The target was a Streptomyces resolvase/invertase-type recombinase catalytic domain-containing protein, possibly a single domain of it.

Target sequence: MADLSFYISPLSEEIREEGRAQGRAQGRAQGRAQGRAQGRAQARAQNILIVLGARGIEITGATREKITTCTDSELSRQWLIRAVHATTAEEIFGAEDHPDR

Starting minibinder sequence: MSKEELFARLDELEEKINDVSAAISESPKASDGLSEEDEERAKKLYKQLYNLWKEADEVEEALAAQ

Modelled complex:
């Protein structure tokens, strides 16, 4: 399992994301690498975490890992919408994260 | 739209996504207490972020259809 926790531990992630965005912009004129879908999934996960953090919602390490390892774009879009209204991080998982069932 | 135009649109969307996510990160946080104006502004930023991602997914679908 890739250790994705280092992507969300330092709060200076915006500076690192800026560098990655610049590299992606320079490479896009030549056509898209297959890594673009993976980069998009990572950016979506970071955006979910940014919204939860801005709203002051606590995020456990397990929840952070679940968000950062998701590769399903429709699911992560739903999580982003729910992050706007959630009062706990678990609420964003709704139908996927079934309590004790 | 051509493949070249679709790739250029993705570049634009990524820039906008980065701008909106930076604005969210720089906004007052709920843990610090939010005014009603700050809350409404934050909700608009969250909606913008969602719409940008939805559009990016649509552009990728158009690329796959070619």
């Amino acid at each position: 399992m890739a250790d994705l926790s280092f992507y969300i531990s330092p709060l200076s992630e915006e500076i690192r994301e800026e560098g990655r965005a610049q590299g992606r912009a320079q490479g896009r004129a030549q056509g898209r690498a297959q890594g673009r879908a993976q980069g998009r999934a990572q950016a979506r996960a970071q955006n979910i975490l940014i919204v939860l953090g801005a709203r002051g919602i606590e995020i456990t390490g397990a929840t952070r890992e679940k968000i950062t390892t998701c590769t399903d774009s429709e699911l992560s879009r739903q999580w982003l919408i729910r992050a706007v209204h959630a009062t706990t991080a678990e609420e964003i998982f709704g139908a996927e994260d079934h309590p004790d069932r | 739209m051509s493949k070249e135009e679709l790739f250029a649109r993705l570049d634009e969307l990524e820039e906008k996504i980065n701008d909106v996510s930076a604005a969210i990160s720089e906004s007052p946080k709920a843990s610090d207490g939010l005014s009603e104006e700050d809350e409404e502004r934050a909700k608009k930023l969250y909606k913008q972020l969602y719409n940008l991602w939805k559009e990016a997914d649509e552009v990728e679908e158009a690329l796959a259809a070619q």

All structures and binding effects described here were predicted by computation, and none was measured.

The first mutant, S21->N in binder helix 1, was expected to reduce affinity. Serine had only grazed target N47 and I50, whereas asparagine hydrogen-bonded to N47 and rested against I50. However, the binder shifted and lost contacts with target R36, A54 and R77, suggesting that the larger side chain fitted at the expense of the wider interface. The starting design remained the baseline.

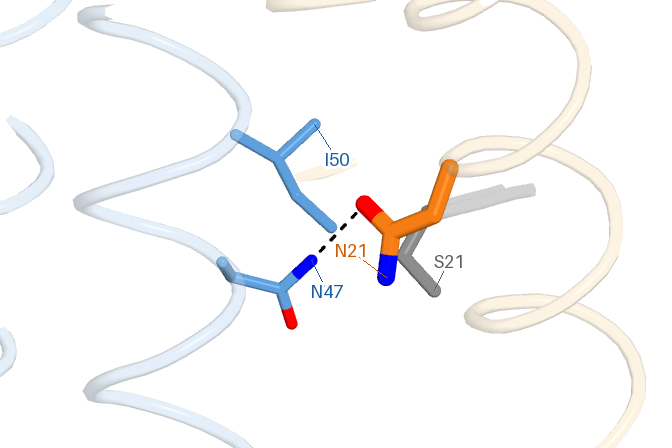
S21->N beside target N47 and I50, with the old side chain in gray, the new one in orange and target residues in blue. Here and below, any dashes link polar atoms that lie close in one sampled model; the text goes by what most predictions agree on, which may be fewer bonds.

E14->D, also in helix 1, was predicted to be tolerated, with affinity essentially unchanged. The shorter acid traded a salt bridge with target R36 for one with target R40, apparently an even exchange. It was not kept.

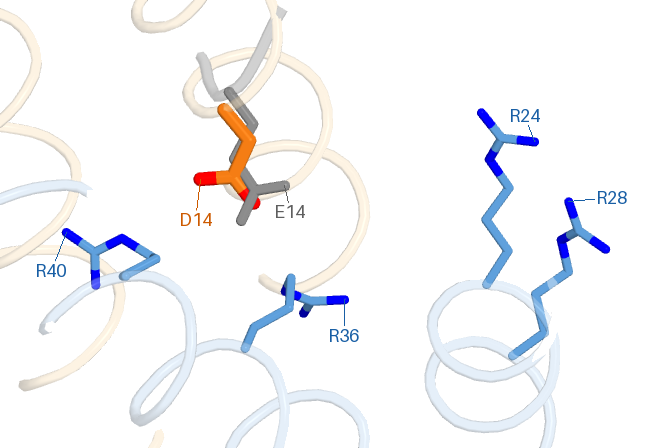
E14->D with target R24, R28, R36 and R40.

In helix 2, E60->K was predicted to be severely damaging. Glutamate had lain against target R40, and the mutant could not be placed reliably on the target. Repulsion between lysine and this arginine-rich surface was a plausible cause.

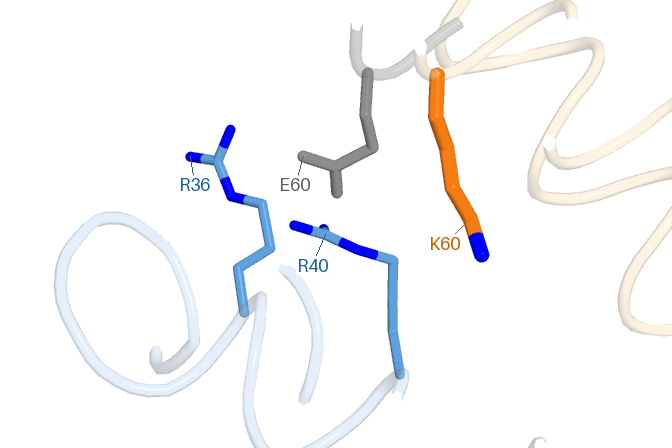
E60->K with target R36 and R40.

The helix 1 edit F7->E was expected to leave affinity about the same. Neither side chain engaged the target consistently, and the loss of contact between binder K29 and target A54 seemed to matter little. F7 was retained.

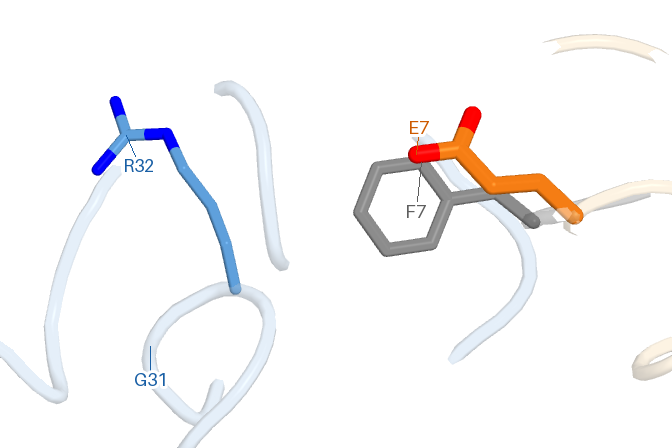
F7->E with target G31 and R32.

Y46->I, in helix 2, was expected to enhance affinity greatly. Isoleucine preserved tyrosine's contacts with target V51, R55 and V84 and also reached L80. Elsewhere, binder S21 gained a hydrogen bond to target N47, and binder I24 and K43 met target V51 and V84, respectively, although binder D57 lost its salt bridge to target R44. The compact, branched side chain probably let the helices settle more closely onto this largely hydrophobic patch. This mutant became the baseline.

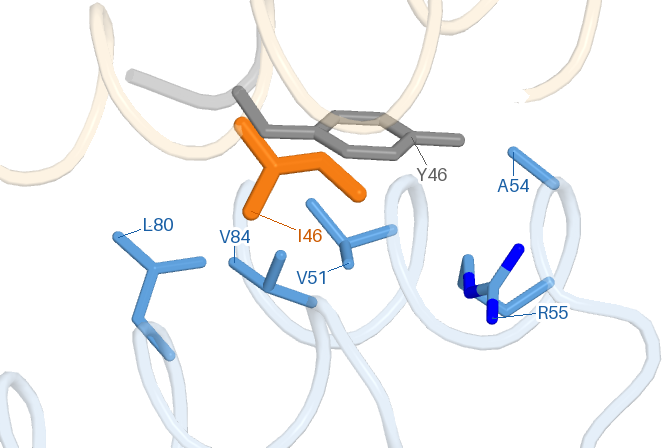
Y46->I among target V51, R55, L80 and V84.

A large reduction in affinity was predicted for K43->I in helix 2. Lysine had spanned target V84 and H85, but isoleucine touched only V84, and binder I46, K47 and Y50 also lost contacts. The site appeared to need lysine's reach and flexibility more than added hydrophobicity.

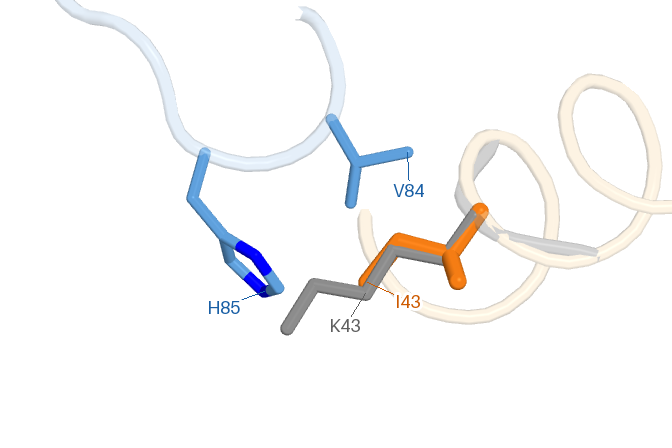
K43->I near target V84 and H85, with the old binder laid onto the new pose.

E60->M was predicted to be damaging. Methionine still leaned on target R40 but could not reproduce glutamate's salt bridge to it. Binder D57 meanwhile exchanged its hydrogen bond to target S73 for a salt bridge with target R44. Together with the lysine mutant, this suggested a preference for negative charge at position 60.

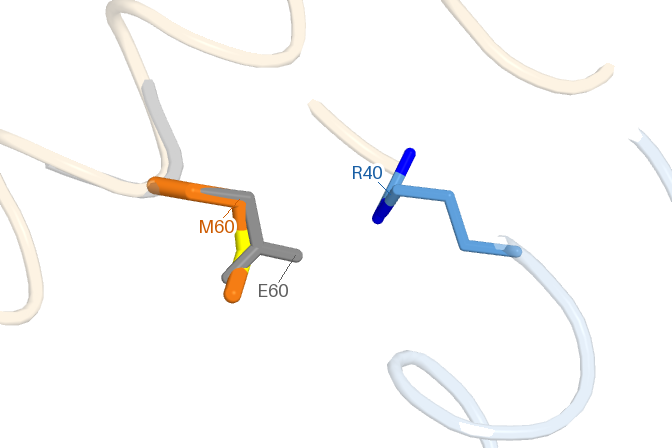
E60->M beside target R40, with the old binder laid onto the new pose.

The next mutant combined E39->D, Y50->D and W53->E in helix 2 and was expected to reduce affinity sharply. No dependable binding arrangement emerged. In the baseline, binder E39 had merely brushed target R55, but Y50 had covered target R77, L80 and I81, and W53 had nestled among target R44, N47, I48, S76, R77 and L80. Replacing broad rings with small acids probably dismantled this packing, although no edit could be blamed individually.

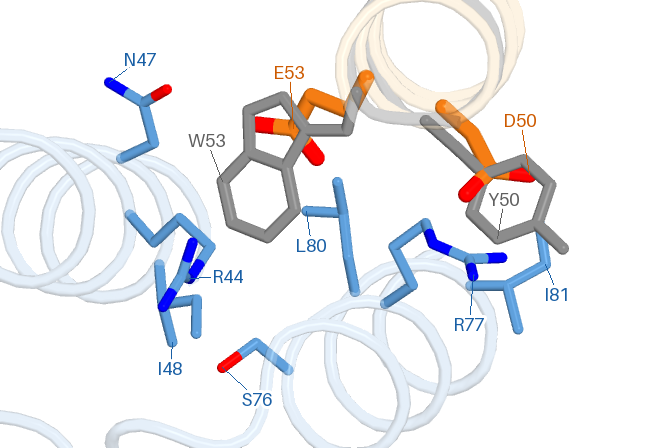
W53->E and Y50->D on the earlier design's pose, with target R44, N47, R77, L80 and I81.

Together, K43->E, L49->I and Y50->R in helix 2 were predicted to be highly damaging. The bound position again became uncertain. Binder L49 had sat against target N47 and L80, while K43 and Y50 had lined the target helix running from R77 to H85. Charge reversal, altered branching and an arginine placed near target R77 could each have contributed.

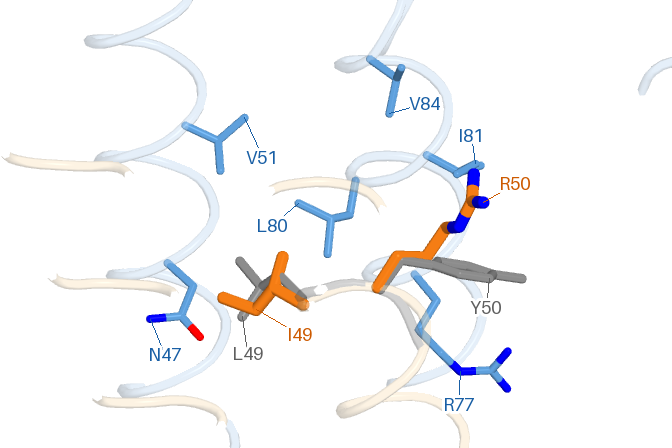
Y50->R and L49->I on the earlier design's pose, with target N47, R77, L80 and I81.

Lengthening a helix 2 acid, D57->E, was expected to reduce affinity. Glutamate kept the hydrogen bond to target S73 and the salt bridge with target R77, and added packing against S73. Yet binder I46, K47 and Y50 lost contact with target R55, V84 and L80, respectively. The extra methylene may have disturbed the seating of the helix.

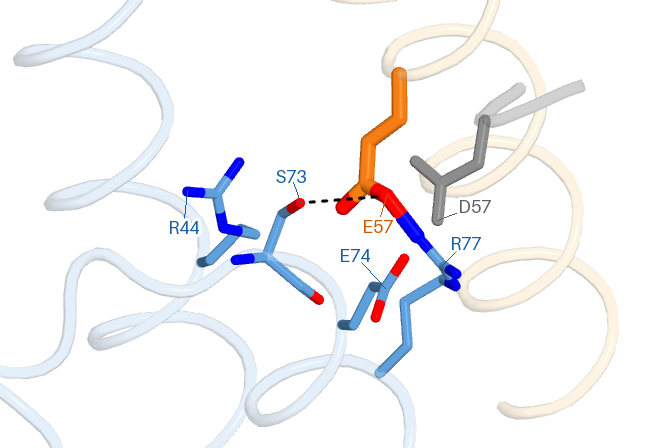
D57->E with target R44, S73, E74 and R77.

For the helix 2 combination E39->G, W53->F and D57->F, a steep drop in affinity was predicted. Glycine made no lasting target contact. Binder F53 retained target R44, N47 and L80 but not I48, S76 or R77, while F57 lay against target R77 without aspartate's polar bonds. The binder also shifted, and its I24 and K43 lost contacts. Reduced ring coverage and lost charge pairing were likely contributors, but their effects could not be separated.

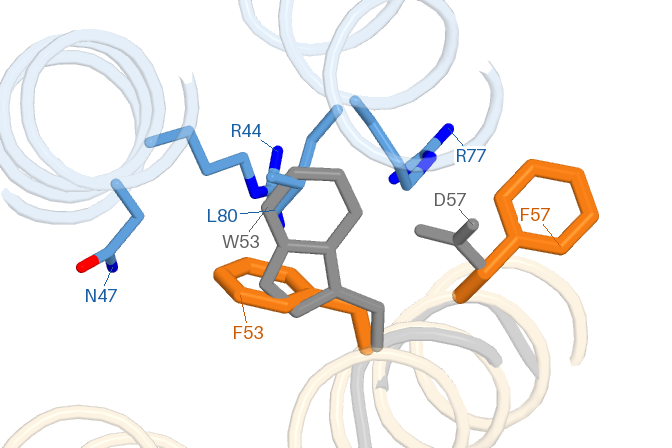
W53->F and D57->F with target R44, N47, R77 and L80, the old binder laid onto the new pose.

K29->Y, in the loop between the binder helices, was predicted to be strongly damaging. Lysine had only skimmed target G53 and A54. Tyrosine pressed against target R55 and hydrogen-bonded to the backbone of target V84, but binder I24, I46 and K47 lost contacts. The ring may have competed with helix 2 for the same surface.

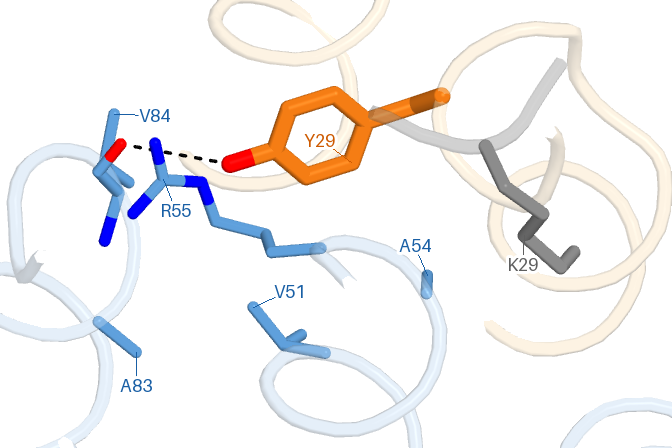
K29->Y near target A54, R55 and V84, with the old binder laid onto the new pose.

The neighboring loop edit, A30->L, was expected to reduce affinity substantially. Leucine still contacted target R55, but alanine's main-chain hydrogen bond with the backbone of target A54 disappeared, as did contacts made by binder K43, I46 and Y50. A small side chain probably allowed the close approach that this bond required.

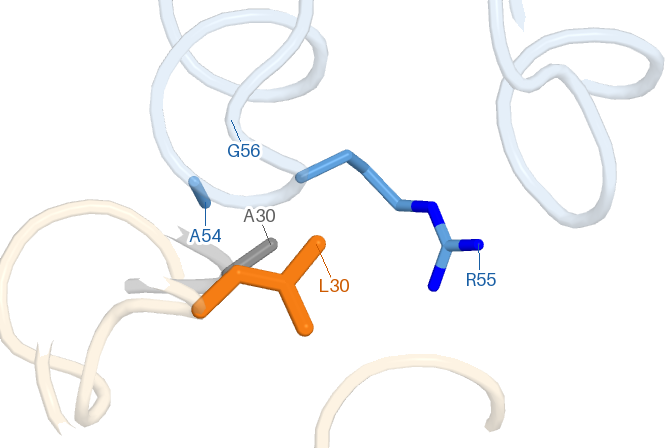
A30->L with target A54, R55 and G56.

Reduced affinity was predicted for K54->Q in helix 2. Both side chains rested on target R77, so the local contacts did not explain the result, although binder Y50 did lose touch with target L80.

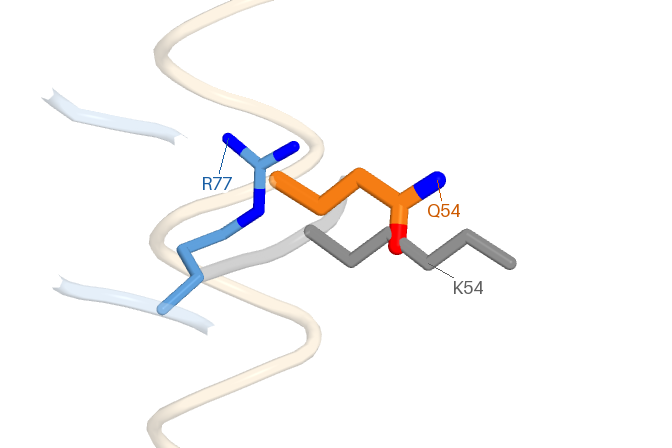
K54->Q beside target R77.

A mutant carrying S25->D in helix 1, L34->Q in the loop and E60->K in helix 2 was predicted to be very damaging. It had no reliably modelled bound position. Previously, binder S25 had scarcely reached target I50, L34 had lacked a stable target contact, and E60 had formed a salt bridge with target R40. The charge reversal was the likeliest cause, given its similar effect alone in the starting design.

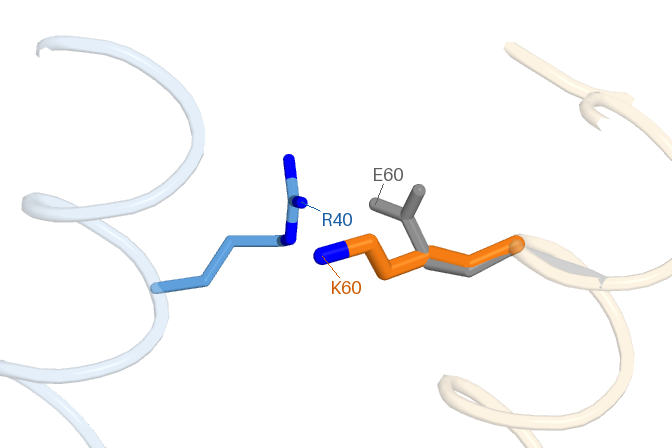
E60->K on the earlier design's pose, beside target R40.

Combining E14->N and S25->D in helix 1 with A56->T in helix 2 was predicted to be advantageous. Position 14 had no persistent target contact in either the baseline or the mutant. Binder D25 packed against target I50, which serine had only grazed, and T56 came into light contact with target R40. Binder E60 also gained a salt bridge with target R36. These additions may have accounted for the gain, but no single edit could be credited. All three were kept.

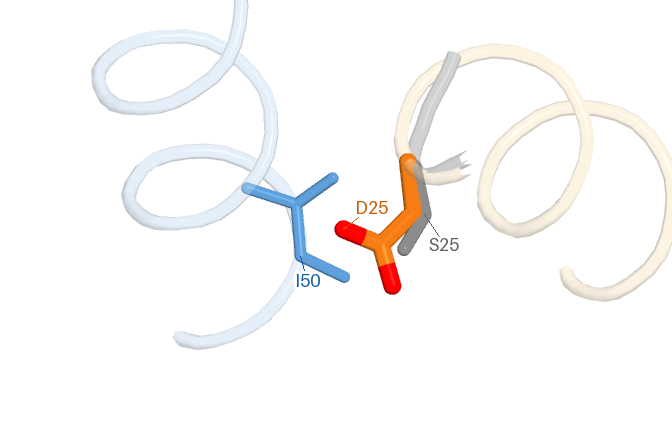
S25->D beside target I50.

This last mutant was the best design overall. It carried E14->N, S25->D, Y46->I and A56->T, which together were expected to enhance affinity greatly over the start, and its interface was modelled with confidence.

Final sequence: MSKEELFARLDELNEKINDVSAAIDESPKASDGLSEEDEERAKKLIKQLYNLWKETDEVEEALAAQ

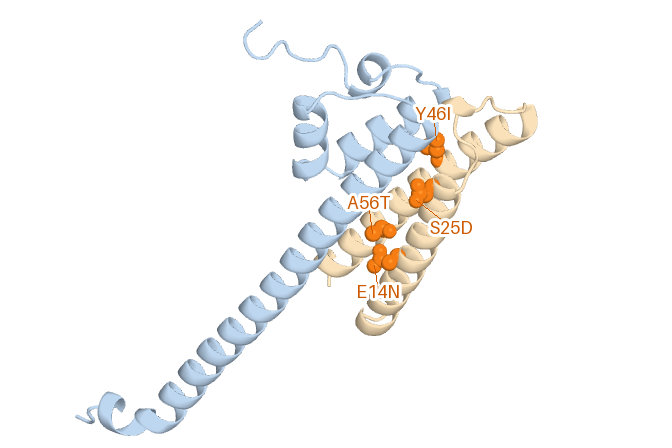
The final complex, with the target in pale blue, the binder in pale orange and side chains that differ from the start as orange spheres.

Overall, the predictions favored an interface carried mainly by binder helix 2. Isoleucine at position 46, against target V51, L80 and V84, gave the clearest gain. Binder L49, Y50 and W53 supplied broad hydrophobic and aromatic packing, although they were altered only in combined edits. Around this core, the preferred binder residues were a long lysine at 43 reaching target V84 and H85, lysine at 54, a short aspartate at 57 pairing with target S73 and R77, and glutamate at 60 facing target R36 and R40. Small residues suited position 21, beside target N47, and position 30, where the loop backbone bonded to target A54, while binder I24 and D25 covered target I50.

The predictions disfavored neutralizing or reversing the charge at binder position 60, adding bulk at 21, 29, 30 or 57, and combinations that replaced Y50 or W53. They also argued against gaining a local contact at the cost of packing elsewhere along the helices.